# Shaping a minibinder against the Vsr endonuclease

Vsr is a bacterial endonuclease that nicks DNA at T:G mismatches to begin their repair. The site considered here combined aromatic side chains on helices with a neighboring loop and several positively charged residues.

Target sequence: MNTGPERKVRSILHRMGYRFRLHRKDLPGKPDIILPKYETVVFVHGCFWHRHKGCKDATLPKTRQNFWGNKLEGNVTRDRAKERALRKLKWRVIIVWECETKNLEKISVRLRNLLAPRRLLQF

Starting minibinder, 88 residues long: MKKLSEEELKEFVLSMRALRKHFRERGMSDREISSLMQQLVMLYLSENPELADVEKIKRAYLDKDGNIVVYYKDGTKRRIYIGELAKQ

This is the structural model for those sequences.
Amino acid sequence: MNTGPERKVRSILHRMGYRFRLHRKDLPGKPDIILPKYETVVFVHGCFWHRHKGCKDATLPKTRQNFWGNKLEGNVTRDRAKERALRKLKWRVIIVWECETKNLEKISVRLRNLLAPRRLLQF
Amino acid sequence: MKKLSEEELKEFVLSMRALRKHFRERGMSDREISSLMQQLVMLYLSENPELADVEKIKRAYLDKDGNIVVYYKDGTKRRIYIGELAKQ
């Protein structure tokens, strides 16, 4: 599904000169954005739908908590499984939350840093 | 086989209304709430394919009377009436 936050992330990546693809049916989890050159996939998650921890946009209503809790917990479990499967296939997994796309400068810096060329500075 | 029960659809409508009220009270904009509600309606339809083929849908939303309004990619529009469920 093509969402506004997803379009924002794609626009940022395009403006920074990154080449990406939107379709790889053979990958677990059907990542929203795939950057093959960087062996990286990006998921753009709605904060409520994927239960963004600590986010005001992911809180549950006082009523009907069982309905929403049950519906959303399956998503979190599936998210974890998708990430593990992709990492076993040696893909780096980046999660971009919908709320993060509200500050385009900040998310741009984060993506540039995550996709920066490997350096000899660990440890 | 069986259609979705009236109780299941009522639960969906009440849960959507509770969620809308919750985020409105927390200051989420009407535009953001509408976007979230539409995403949830699309999920509901994907979980209940007897209601609509989501691959053909451009967008859908829940109207104030509890009906799902569907706009198809071919430009047609359909209203799915939730209140008429268990006619057995």

All structures were computed, and the effects on binding are predictions that have not been tested experimentally.

Two binder helices formed most of the starting interface. Helix 1 lay against the target's Phe48, Phe67 and Trp68 and the loop around Pro61. Helix 2 covered target Phe48 and Trp49, with salt bridges on either side. Each variant was made from, and compared with, the working design, meaning the best so far.

## F12A and L19P

Swapping in F12A and L19P gave a large predicted loss. Binder Phe12 had rested on target Phe67, and binder Leu19 had nestled among target Phe48, Pro61 and Trp68. The variant could not be placed reliably. Alanine removed an aromatic ring, and proline, which lacks a backbone NH, probably disrupted helix 1.

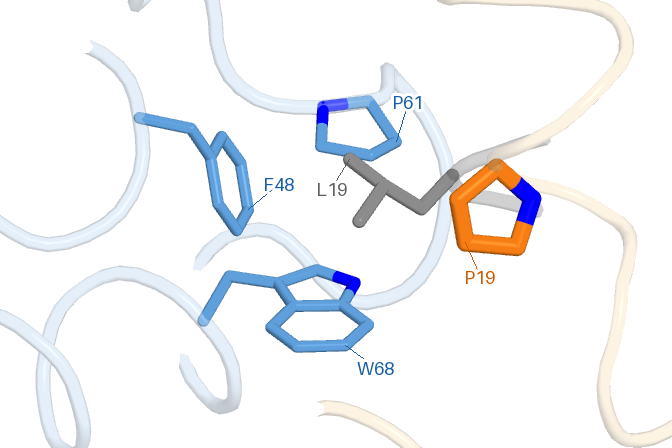
L19P is shown with the old side chain in gray, the new one in orange, and target Phe48, Pro61 and Trp68 in blue. Here and below, any dashes link polar atoms that lie close in one sampled model; only those that persist from model to model count as bonds in the text.

## F23M and L36V

The variant with F23M and L36V was predicted to bind more weakly. Binder Phe23 and Leu36 had met target Phe48 from different helices, with Phe23 also reaching target Asp57. No dependable binding arrangement emerged, perhaps because losing a ring and shortening a leucine left Phe48 poorly covered.

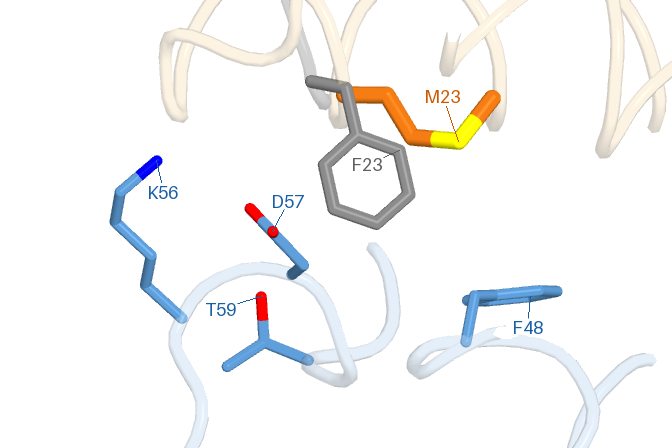
F23M is shown beside target Phe48, Lys56, Asp57 and Thr59.

## A18L and E32G

Together, A18L and E32G were predicted to be harmful. Binder Ala18 had grazed target Pro61, Thr63 and Arg64, while binder Glu32 had formed a salt bridge with target Lys102. The new contacts were uncertain. Leucine may have crowded the loop, and glycine both removed a charge and could have loosened helix 2.

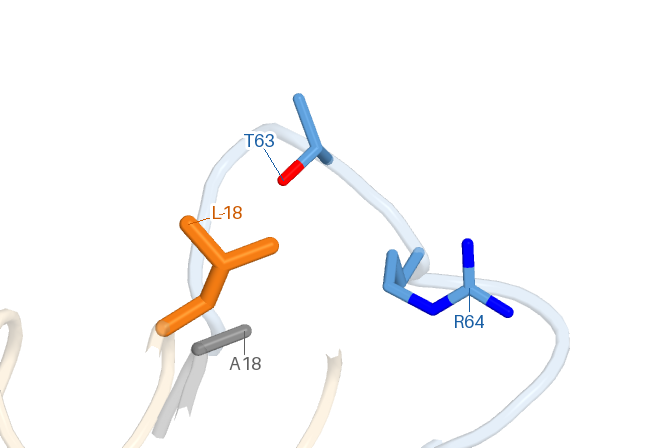
A18L is shown near target Thr63 and Arg64.

## E11H and L14Q

A predicted loss followed E11H and L14Q. Both original helix 1 residues had leaned on target Arg64, with Glu11 also pairing with its charge and touching target Phe67. The variant's placement was unresolved. Arginine offers a charged tip and a hydrocarbon stem, which glutamate and leucine plausibly matched better.

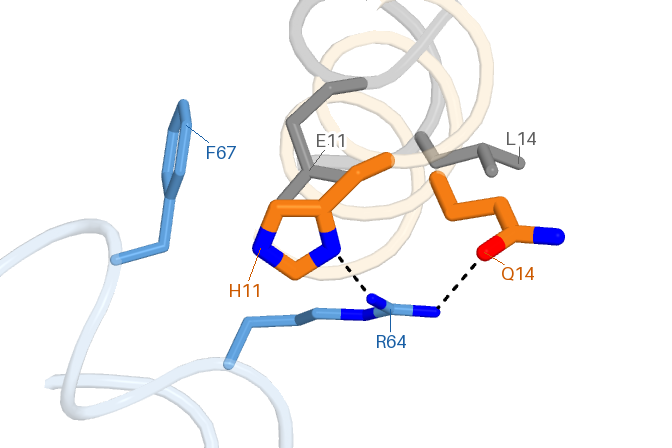
E11H and L14Q appear with target Arg64 and Phe67.

## E11P and L36A

With E11P and L36A, the binder was predicted to bind more weakly. The swaps removed the glutamate that paired with target Arg64 and the leucine that covered target Phe48, and no trustworthy model of the complex resulted. Proline may also have distorted helix 1.

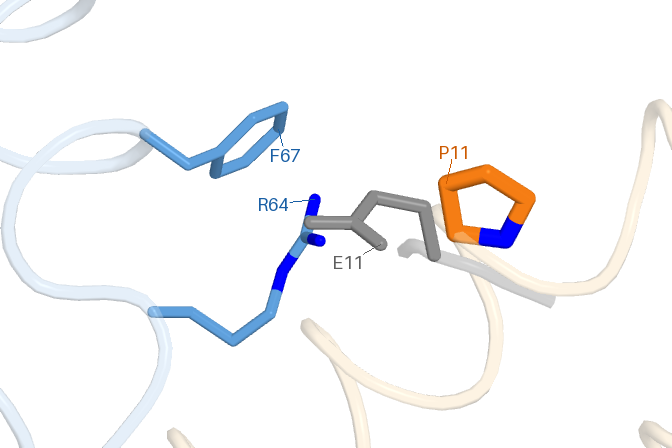
E11P appears beside target Arg64 and Phe67.

## L14V and A18S

The pair L14V and A18S was predicted to be harmful. Both binder positions had faced target Arg64, but their new contacts could not be established. Valine is shorter than leucine, serine is more polar than alanine, and both favor helices less, any of which could have mattered.

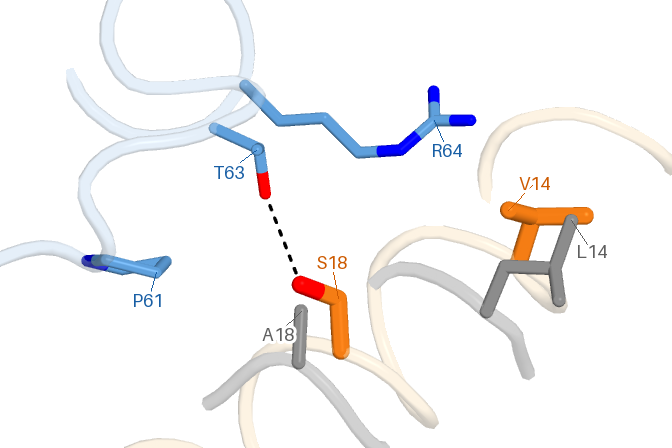
L14V and A18S are shown with target Pro61, Thr63 and Arg64.

## R26E and Y44W

R26E and Y44W brought a predicted gain and were carried forward. In helix 1, Arg26 had hydrogen-bonded to target Thr59, whereas Glu26 only brushed target Lys56 and Thr59. In helix 2, Tyr44 had lacked a steady contact, and Trp44 lightly touched target Lys71. Such faint contacts did not explain the gain, although a negative charge may have suited the neighborhood of Lys56.

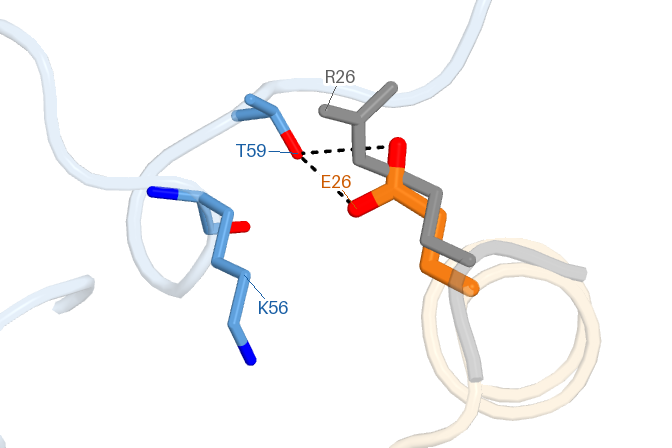
R26E is shown near target Lys56 and Thr59.

## Q39H and L40A

The variant carrying Q39H and L40A was predicted to bind more tightly and became the working design. In helix 2, Gln39 had made no lasting contact, but His39 lay against target Trp49. Binder Leu40 had touched target Phe48, Trp49 and Trp68, while Ala40 kept only Trp49, which binder Leu36 now reached too. The smaller side chain may have let the helix settle around that ring, though neither swap was tested alone.

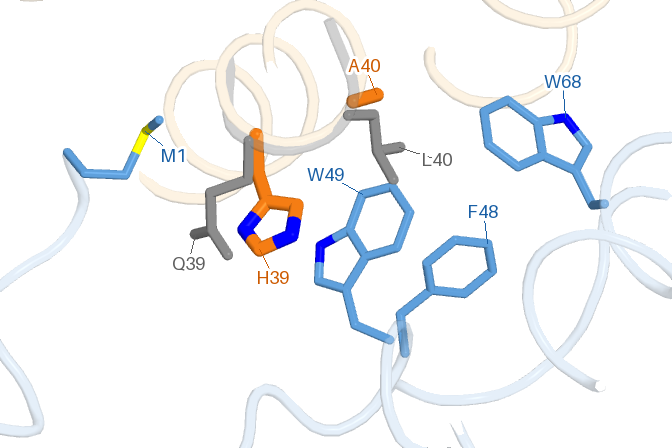
Q39H and L40A appear with target Phe48, Trp49 and Trp68.

## F23Q and S35A

Combining F23Q with S35A produced a predicted loss. Binder Gln23 only skimmed target Phe48, Asp57 and Thr59, where phenylalanine had packed against the first two. Binder Met28 also lost Asp57, and Ala35 gave up serine's marginal contact with target Asn2. A polar amide was probably a poor substitute for the ring beside Phe48.

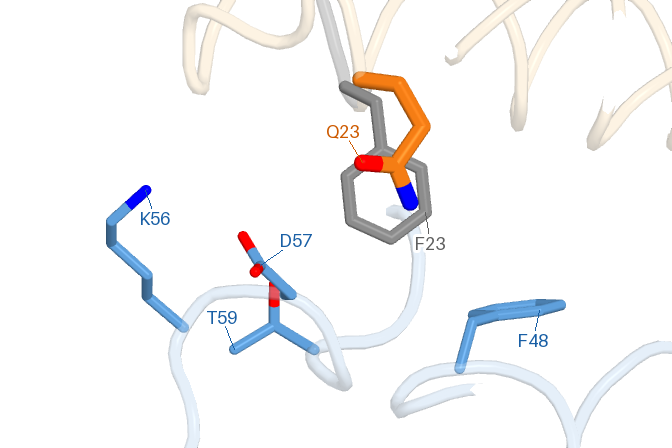
F23Q is shown with target Phe48, Lys56, Asp57 and Thr59.

## F23Q and L36K

F23Q paired with L36K was predicted to be harmful. Binder Gln23 had no steady partner, and position 36 traded packing on target Phe48 and Trp49 for a salt bridge to target Glu98. Binder Glu47 gained another with target Arg78, while binder Met28 and Leu43 lost contacts. The new charge pairs apparently could not replace the hydrophobic packing.

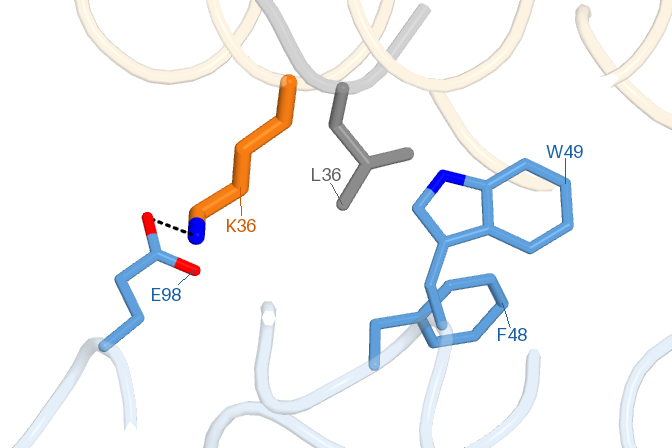
L36K appears with target Phe48, Trp49 and Glu98.

## E11H and E26V

After E11H and E26V, the design was predicted to bind more weakly. Binder His11 kept glutamate's contact with target Phe67 and hydrogen-bonded to target Arg64. Binder Val26 still grazed target Thr59 but no longer Lys56. The cost may have arisen elsewhere, since binder Phe23 and Met28 left target Asp57, and binder Glu32 lost its salt bridge.

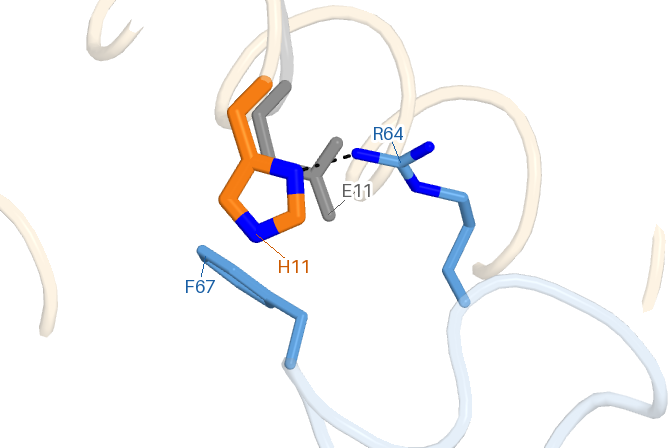
E11H is shown beside target Arg64 and Phe67.

## L36M and E47D

L36M and E47D were predicted to be helpful, and both joined the working design. These helix 2 positions kept their partners: Met36 covered target Phe48 and Trp49, and Asp47 paired with target Lys71. Binder His22 lost a hydrogen bond to target Thr59 but kept the one to its backbone, and binder Phe23 and Met28 lost target Asp57. The contacts offered no clear explanation, though flexible methionine may have fitted the rings more closely.

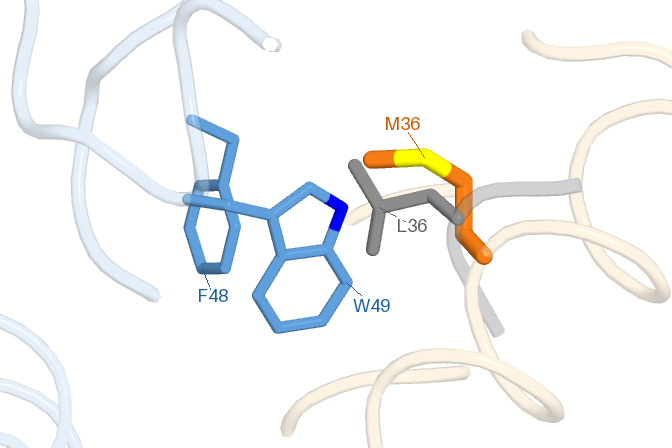
L36M is shown against target Phe48 and Trp49.

## M16F and A40G

The swaps M16F and A40G led to a predicted loss. Binder Met16 had touched target Trp68, and Phe16 reached target Trp49 and Phe67 as well. However, binder Gly40 retained little of alanine's contact with Trp49, and binder Ser15 lost its hydrogen bond to Trp68. Despite some new contacts elsewhere, the larger ring may have disturbed the fit, or glycine may have destabilized helix 2.

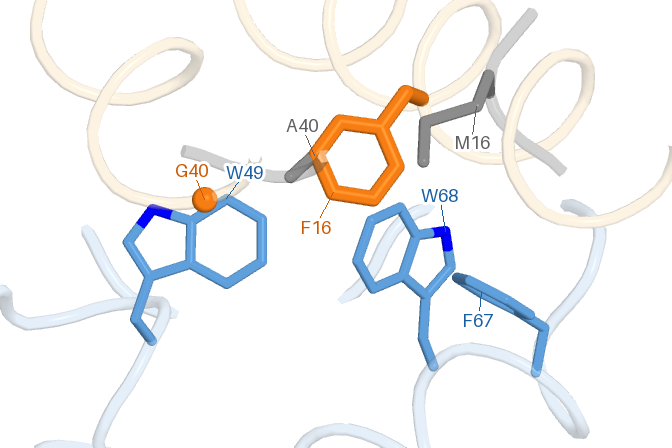
M16F and A40G appear with target Trp49, Phe67 and Trp68.

## S15Y and H22I

S15Y with H22I was predicted to be very harmful. Binder Ser15 had sat against target Phe67 and Trp68, with a backbone hydrogen bond to the latter. Binder His22 had lain along target Thr59, Leu60 and Pro61. No convincing complex was obtained. Tyrosine was probably too bulky, and isoleucine's side chain could not reproduce histidine's hydrogen bond.

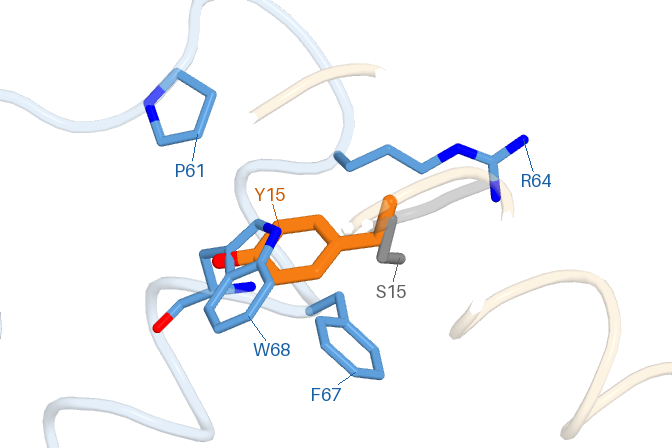
S15Y is overlaid on the earlier design's pose, with target Pro61, Arg64, Phe67 and Trp68.

## S15K and M16I

The variant with S15K and M16I was predicted to bind much more weakly. Both original residues had contacted target Trp68, and the altered binder's position was uncertain. Lysine likely overfilled serine's space while bringing positive charge near target Arg64 and Lys71. Branched isoleucine may also have fitted less well than methionine.

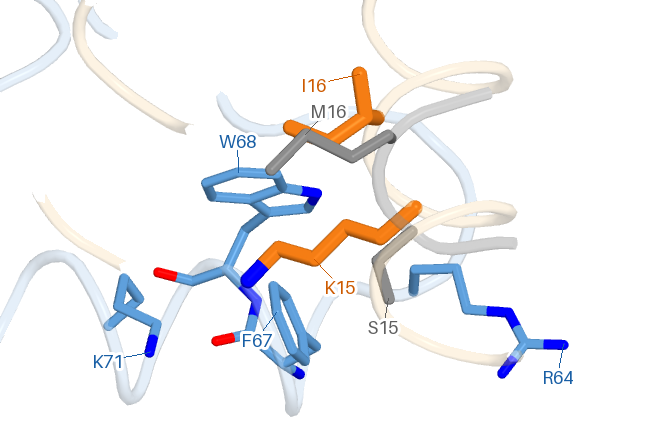
S15K and M16I are overlaid on the earlier design's pose, with target Arg64, Phe67, Trp68 and Lys71.

## E11D and A40N

A large predicted loss accompanied E11D and A40N. Binder Asp11 kept the salt bridge to target Arg64 and added a backbone hydrogen bond, and binder Asn40 still touched target Trp49. Yet the binder shifted. Helix 1 gained contacts, while its Met36 and His39 on helix 2 came away from Trp49, and Met36 also left target Phe48. The larger, polar asparagine may have displaced helix 2, or the shorter aspartate may have pulled the binder over.

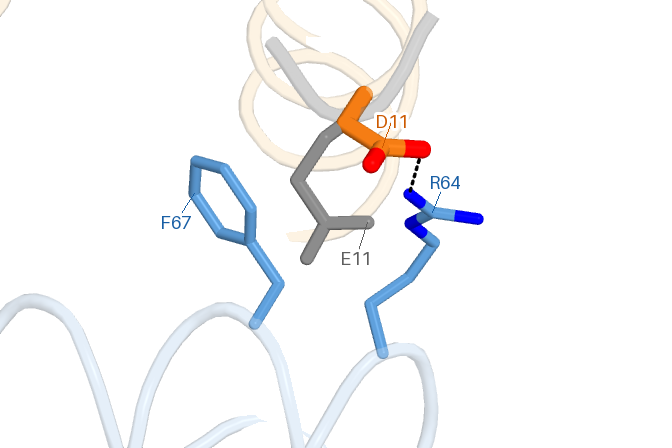
E11D is shown near target Arg64 and Phe67, with the old binder laid onto the new pose.

## E25Q and M36L

With E25Q and M36L, the binder was predicted to bind far more weakly. Binder Gln25 lost glutamate's glancing contact with target Lys62, while binder Leu36 touched target Phe48 and Trp49 as methionine had. These small differences did not account for so large an effect. Methionine's shape or the attraction to Lys62 may have contributed.

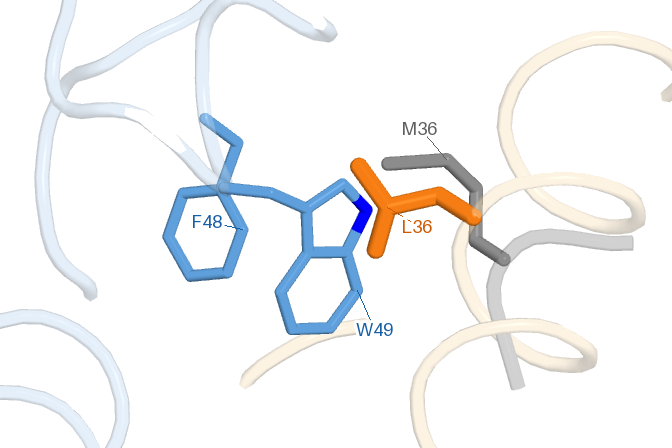
M36L is shown beside target Phe48 and Trp49.

## The resulting design

The best design was the one completed by L36M and E47D, which also carried R26E, Y44W, Q39H and L40A. It showed a large predicted gain over the start, and its interface was modeled with confidence.

Final sequence: MKKLSEEELKEFVLSMRALRKHFREEGMSDREISSMMQHAVMLWLSDNPELADVEKIKRAYLDKDGNIVVYYKDGTKRRIYIGELAKQ

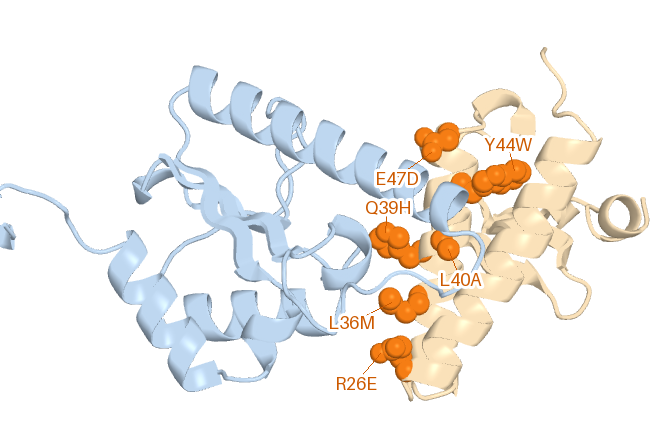
The final complex is shown with the target in pale blue, the binder in pale orange, and side chains changed from the start as orange spheres.

## What the predictions favored

The predictions favored a close fit around the target's Phe48, Trp49, Phe67 and Trp68. On binder helix 1, that meant hydrophobic Met16 and Leu19, aromatic Phe23 and a small serine at position 15. On helix 2, flexible Met36, the ring of His39, compact Ala40 and hydrophobic Leu43 gathered around target Trp49.

Around this core, binder Glu11, Leu14 and Ala18 offered charge and nonpolar surface to target Arg64. Binder His22 hydrogen-bonded to the loop backbone, and an acidic residue at binder position 47 paired with target Lys71.

Because swaps came in pairs, preferences at single positions remained inferences. The predictions disfavored proline or glycine in the binder's contacting helices, bulk at position 15, and shortened or polar replacements at positions 23 and 36. Extra salt bridges or hydrogen bonds did not appear to compensate when packing on the target's aromatic rings was lost.